Designing a minibinder for HybG

The binding site on HybG, a bacterial hydrogenase maturation factor, poses a problem of mixed chemistry. Leucines, methionines and other oily side chains spread across its strands, loops and helices, with acidic and polar groups among them. A binder has to cover the oily parts without leaving the polar ones cut off from both water and hydrogen-bond partners.

The target sequence: MCIGIPGQISELIGDSHAKVDVCGVQREVNLALVGTHDDDGNSRIGQWVLVHVGFAMSIIDEQEALDTLEALQNMFAVEPDVGALLYGEERA

The starting design, a helical minibinder of 87 residues: SPRLVKILRILLRQLKKIVKTLKKKIPDKELIEELERIVEEMEDFLDYVEENGGDIIPDVRILRKFEKYADKFEKIVDKLLEKLANN

Co-folded model of the target and the binder:
Amino acid sequence: MCIGIPGQISELIGDSHAKVDVCGVQREVNLALVGTHDDDGNSRIGQWVLVHVGFAMSIIDEQEALDTLEALQNMFAVEPDVGALLYGEERA
Amino acid sequence: SPRLVKILRILLRQLKKIVKTLKKKIPDKELIEELERIVEEMEDFLDYVEENGGDIIPDVRILRKFEKYADKFEKIVDKLLEKLANN
Repeated sequence: MCIGIPGQISELIGDSHAKVDVCGVQREVNLALVGTHDDDGNSRIGQWVLVHVGFAMSIIDEQEALDTLEALQNMFAVEPDVGALLYGEERA
Repeated sequence: SPRLVKILRILLRQLKKIVKTLKKKIPDKELIEELERIVEEMEDFLDYVEENGGDIIPDVRILRKFEKYADKFEKIVDKLLEKLANN
């Protein structure tokens, strides 16, 4: 299960996408659900998102992102095989 | 274990945030209600594990069951995202 992995927006790509840093790997993510700018018109660069199948599914604050990443890492320690499946992106 | 249950509740909280976003942006009543039902079942499962001693039920079994719910959740999310792409 790879739904809702936290990543930090590092760069906007046009008016609909972003580069998102997911555990050190840059990924192109569709921002259609959350937008490239918040309600105040500020860029979402630096903000955290939950990523699924190339979509930003929600905006989360930094503490929630860190808590979630810690939870995923601890799940790897409990069951490496399941953790690899849940944490894993395609290798390539 | 009580530690695993805490971890899984953190992950479930994030799934609830995803449902909230999808409900606002892609208001398909049937599919959203299905997502809400799955989240409720996942929470009930974690409540069951906590009430029945999380140290007694093997962590591998707890994870496998949570994974099955998460797979169902993911499939419904993917259907909703397809509707967004088609609209």

The structures here are computed, so every effect on binding is a prediction rather than a measurement. Mutations are always in the binder, and each variant is built from and compared with the best design so far, called the reference.

R3K replaces an arginine in helix 1 that only grazes target N74. Does this variant bind more tightly or more loosely than the reference?

Result: Neither; it is predicted to bind about as well. The lysine finds no lasting contact, and the arginine probably has little to lose.

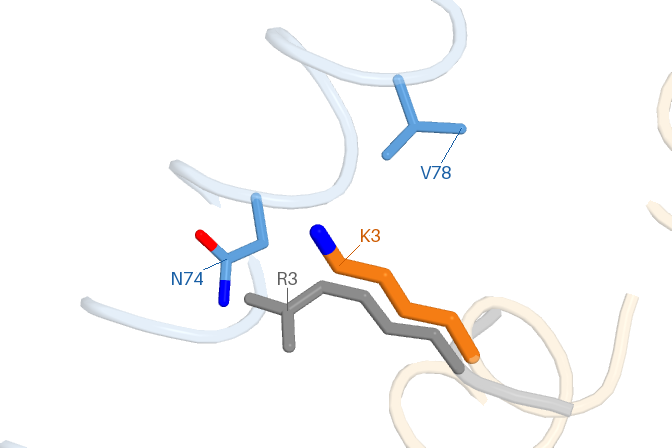
R3K near target N74 and V78, with the old side chain gray, the new one orange and target residues blue. Only one of the repeated predictions is pictured each time, with dashes for its possible hydrogen bonds; the text follows the consensus of the predictions, so the two can differ.

I10V and I26V shorten two isoleucines, one in helix 1 against target A71 and one in a loop against target L33. Is binding stronger or weaker?

Result: About equal in the model. V10 meets target D67 and A71. V26 nearly lets go of target L33, but binder L22 picks up that contact, which may compensate.

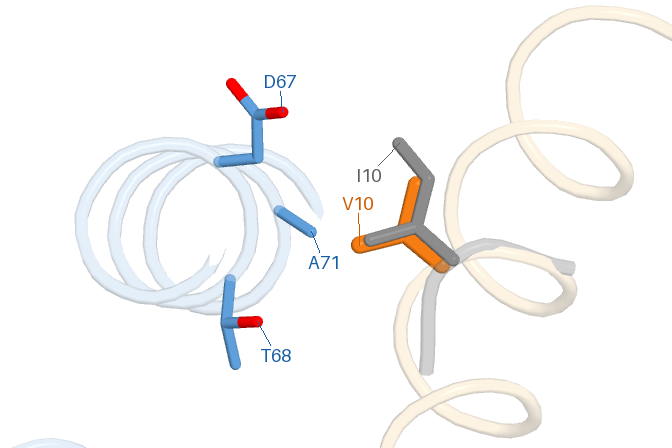
I10V with target D67, T68 and A71.

I7S and Q14H both alter helix 1, where I7 rests on target A71 and N74, and Q14 on target L50 and T68. What is the net effect on binding?

Result: No net effect is predicted. S7 forms a hydrogen bond to target N74, and H14 forms one to target T68. Neighboring contacts shift, with gains at target M75 and L33 and losses at target A71, I60 and M57, so opposing effects may cancel.

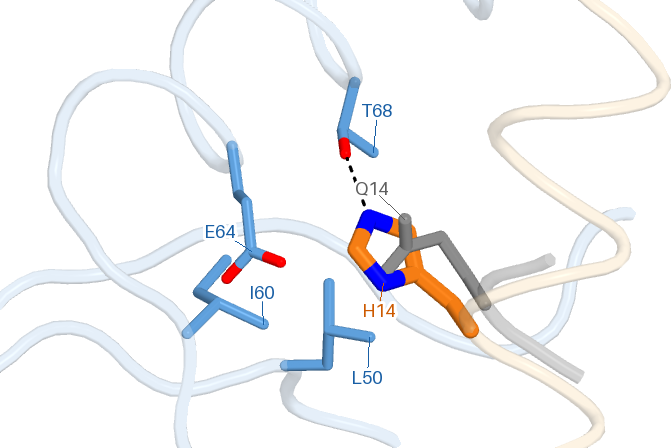
Q14H with target L50, I60, E64 and T68.

L81A trims a helix 3 leucine that lies across target strand residues F55 and M57. Does this mutation gain affinity?

Result: No, it reduces predicted affinity. Alanine only skims target V53 and F55, and binder I26 loses target L33. A methyl group is probably too small to cover this hydrophobic patch.

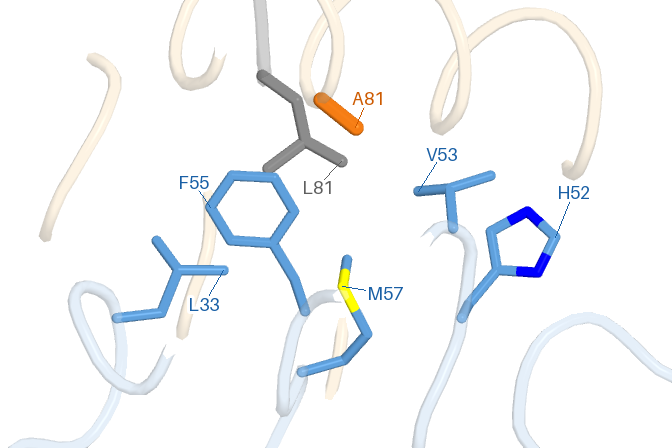
L81A with target V53, F55 and M57.

I7S now comes alone, replacing the isoleucine beside target A71 and N74. Does the variant hold HybG more tightly or more loosely?

Result: Far more tightly, by prediction, and it becomes the reference. Serine keeps the contact with target A71 and hydrogen-bonds to target N74, while binder I10 gains target D67. A small hydroxyl likely suits the asparagine's amide better than a bulky hydrocarbon does. The same bond forms in the earlier pairing with Q14H, which suggests that the histidine cancels the benefit there.

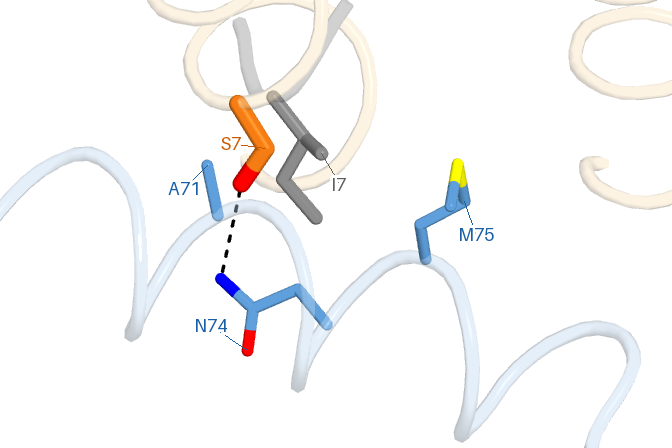
I7S with target A71, N74 and M75.

With S7 carried forward, L81F puts an aromatic ring where leucine meets target F55 and M57. Stronger or weaker?

Result: Weaker, the model says. The ring keeps both partners and adds target L33. However, binder I18, F73 and V77 all lose target I3, although binder L11 gains it. The extra bulk may shift how the helices sit. Since alanine also fares worse, this position seems sensitive to size in both directions.

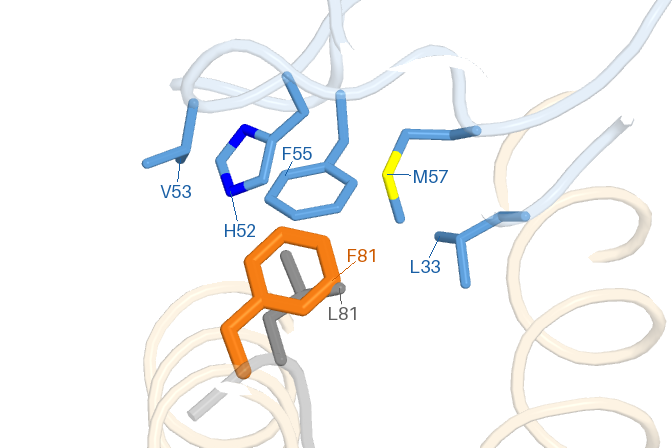
L81F with target L33, F55 and M57.

D59V and E74T remove two acids from helix 3, which touch target V78 and H52 respectively. What do they do to binding overall?

Result: A predicted net loss. V59 still meets target V78, but T74 makes only glancing contact with target M1, I3 and H52, and binder L4 loses target V78. Threonine may be too short for its position, though either mutation could be responsible.

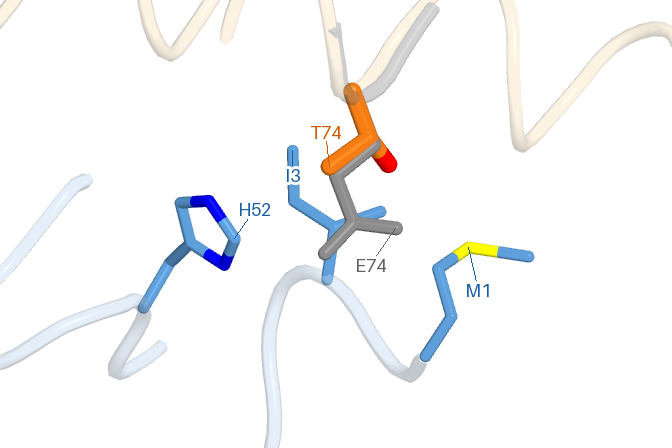
E74T with target M1, I3 and H52.

I10L moves the branch point of a side chain that sits against target D67 and A71. Does affinity improve?

Result: No, computed affinity falls. Leucine keeps target D67 but trades target A71 for T68, which binder Q14 no longer touches. Valine, branched close to the backbone like isoleucine, keeps the A71 contact in the earlier variant, so shape seems to matter here.

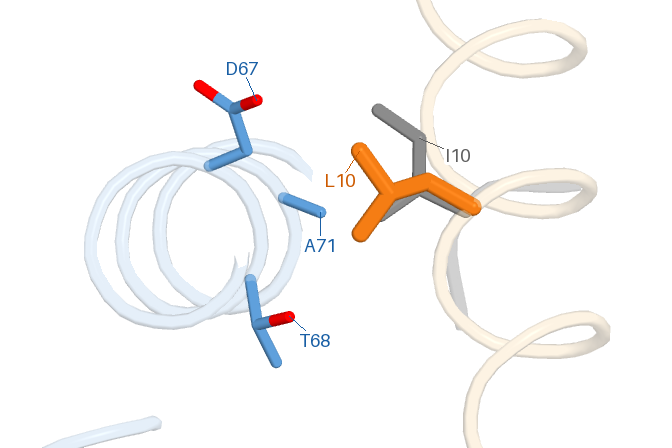
I10L with target D67, T68 and A71.

K25R changes the lysine at the end of helix 1 that leans on target L33. Is the hold tighter or looser?

Result: Neither; modelled binding is much the same. Arginine adds hydrogen bonds to the backbone of target A32 and L33. These may merely replace bonds to water, and the reference keeps its lysine.

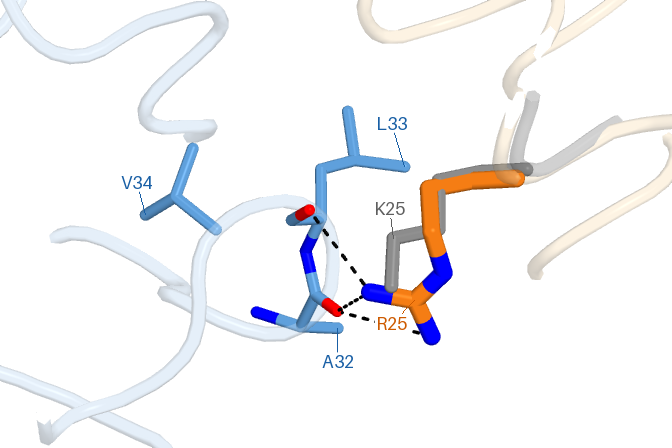
K25R with target A32, L33 and V34.

L22P replaces a helix 1 leucine in contact with target M57. Which word fits its binding, stronger or weaker?

Result: Weaker, by prediction. Proline only brushes target L33, and along the helix binder L4, Q14 and I18 lose target V78, T68 and I3 respectively. Proline lacks the backbone NH that a helix uses for hydrogen bonding, so distortion could explain these distant losses.

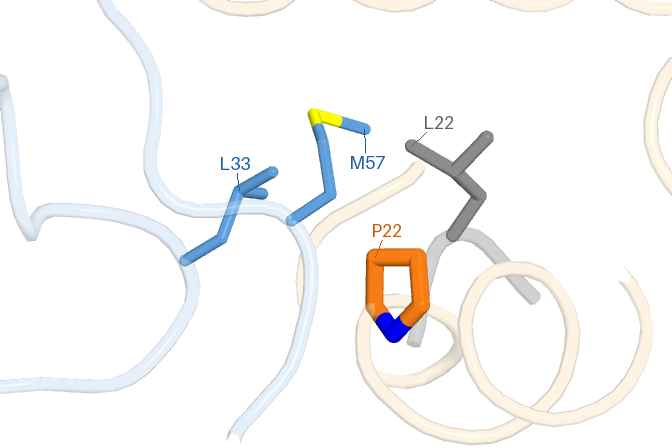
L22P with target L33 and M57.

E74R reverses the charge of the glutamate lying against target H52. What is the net effect?

Result: Essentially none is predicted. Arginine stays on target H52 and also reaches target M1. Reach may matter more than charge here, which would fit the shorter threonine's loss of contact.

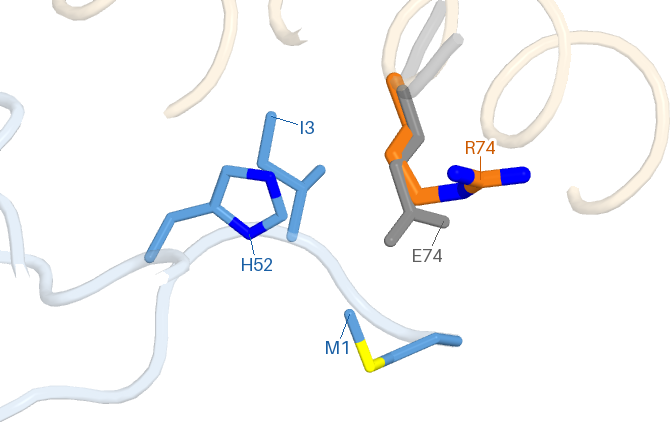
E74R with target M1, I3 and H52.

T21Q and F66W come together. In helix 1, T21 touches target L33 and M57 and hydrogen-bonds to the latter's backbone, while F66 in helix 3 has no consistent partner. Is this a gain in affinity?

Result: No, predicted affinity is about unchanged. Q21 moves the hydrogen bond to the backbone of target L33, plausibly an even trade, and W66 hardly reaches target M75.

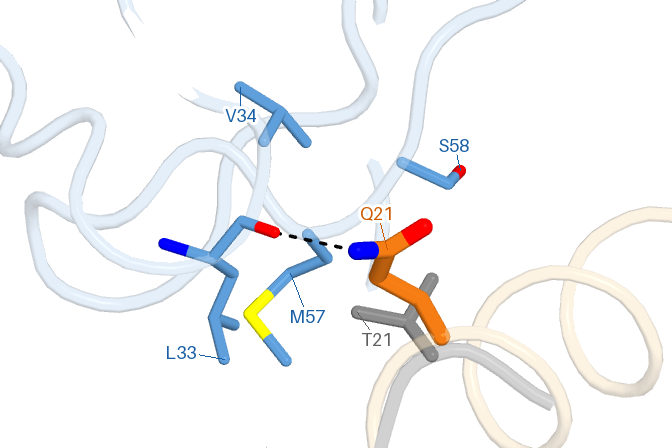
T21Q with target L33, V34, M57 and S58.

Q14M replaces the glutamine against target L50 and T68, and L84F the helix 3 leucine against target L33 and F55. Does this variant bind more tightly or more loosely?

Result: More tightly in the model, and both mutations join S7 in the new reference. Each keeps its old partners, with M14 adding target E64 and F84 adding target A32. Flexible, nonpolar methionine may suit target L50, and the ring may cover more of the hydrophobic loop. Neither is tried alone, so the credit cannot be divided.

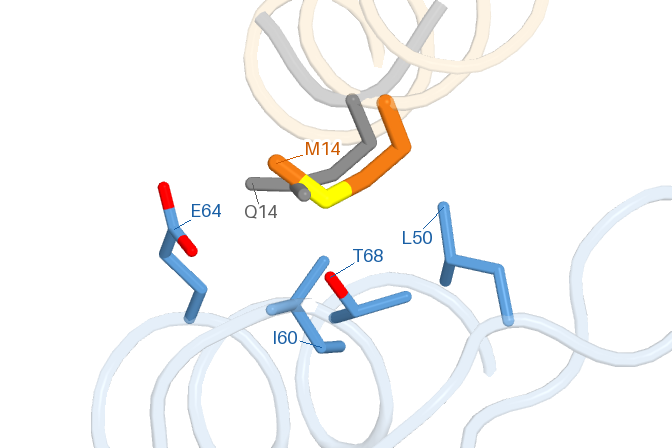
Q14M with target L50, I60, E64 and T68.

I10V returns alongside E67Q. Binder I10 touches target D67 and A71, while binder E67 in helix 3 sits near another negative charge, target E79. Is binding stronger or weaker?

Result: Neither; the prediction is about equal. Valine keeps both contacts, and Q67 lightly brushes target M75 and V82. Removing the like charge brings no evident benefit, perhaps because water already screens it.

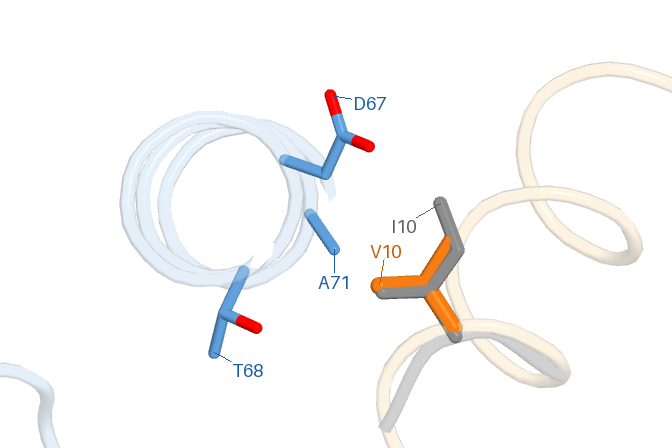
I10V with target D67, T68 and A71.

R3K is paired with V60I. In this reference, R3 hydrogen-bonds to target N74, and V60 in helix 3 just grazes target V78. Where does binding end up on balance?

Result: With no net change predicted. Lysine touches target N74 without the hydrogen bond, and isoleucine settles against target V78. The two changes may offset each other, or both may be minor.

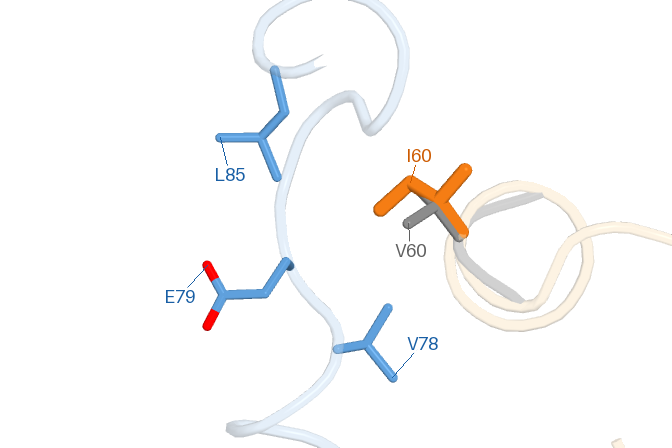
V60I with target V78, E79 and L85.

R3Q and T21N alter two hydrogen-bonding residues, whose partners are target N74 and the backbone of target M57 respectively. Do they raise affinity?

Result: No, computed affinity stays about level. Q3 loses regular contact, while N21 bonds to the backbone of both target L33 and M57. Binder K17 gains packing against target E64, and binder I18 loses target I3. The contacts do not reveal how these changes balance.

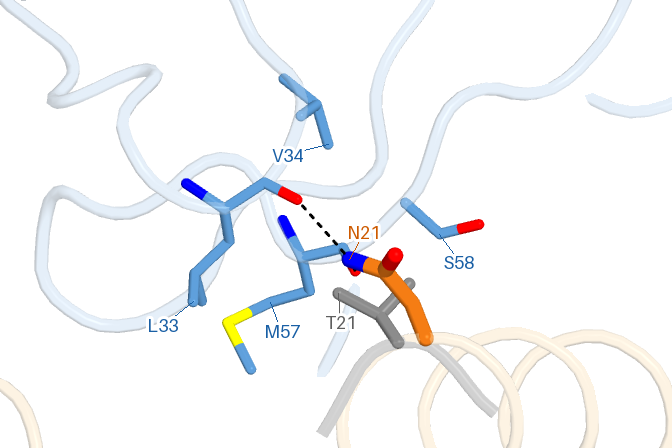
T21N with target L33, V34, M57 and S58.

The best design overall carries I7S, Q14M and L84F. It is predicted to bind far better than the starting design, and its interface is modelled with confidence.

Its sequence: SPRLVKSLRILLRMLKKIVKTLKKKIPDKELIEELERIVEEMEDFLDYVEENGGDIIPDVRILRKFEKYADKFEKIVDKLLEKFANN

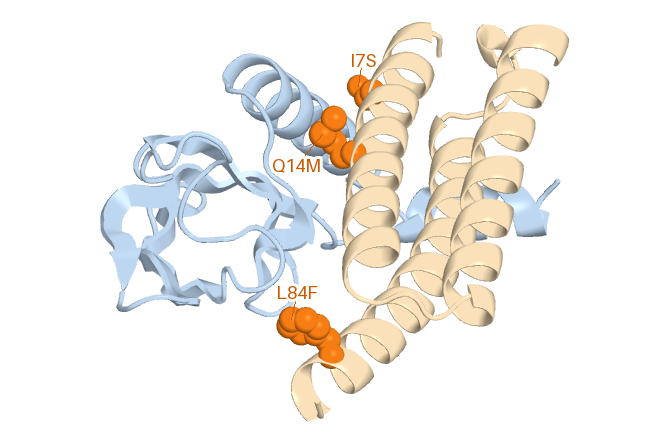
The final complex, with the target pale blue, the binder pale orange and the side chains that differ from the start as orange spheres.

The predictions favor a binder that lays helices 1 and 3 over HybG with closely fitted hydrophobic side chains and well-placed polar ones. The clearest preference is for serine over isoleucine at binder position 7, beside target N74. Position 10 suits isoleucine, and apparently valine, against target A71, and position 81 suits leucine over target F55 and M57. Methionine at 14 and phenylalanine at 84 are favored as a pair. Binder I18, F73 and V77 cover target I3, though none is mutated directly.

Binder positions 3, 21, 25 and 74 accept some other polar side chains, and extra backbone hydrogen bonds from 21 or 25 bring no predicted gain. The models argue against proline at 22, leucine at 10, alanine or phenylalanine at 81, D59V combined with E74T, and, alongside S7, histidine at 14.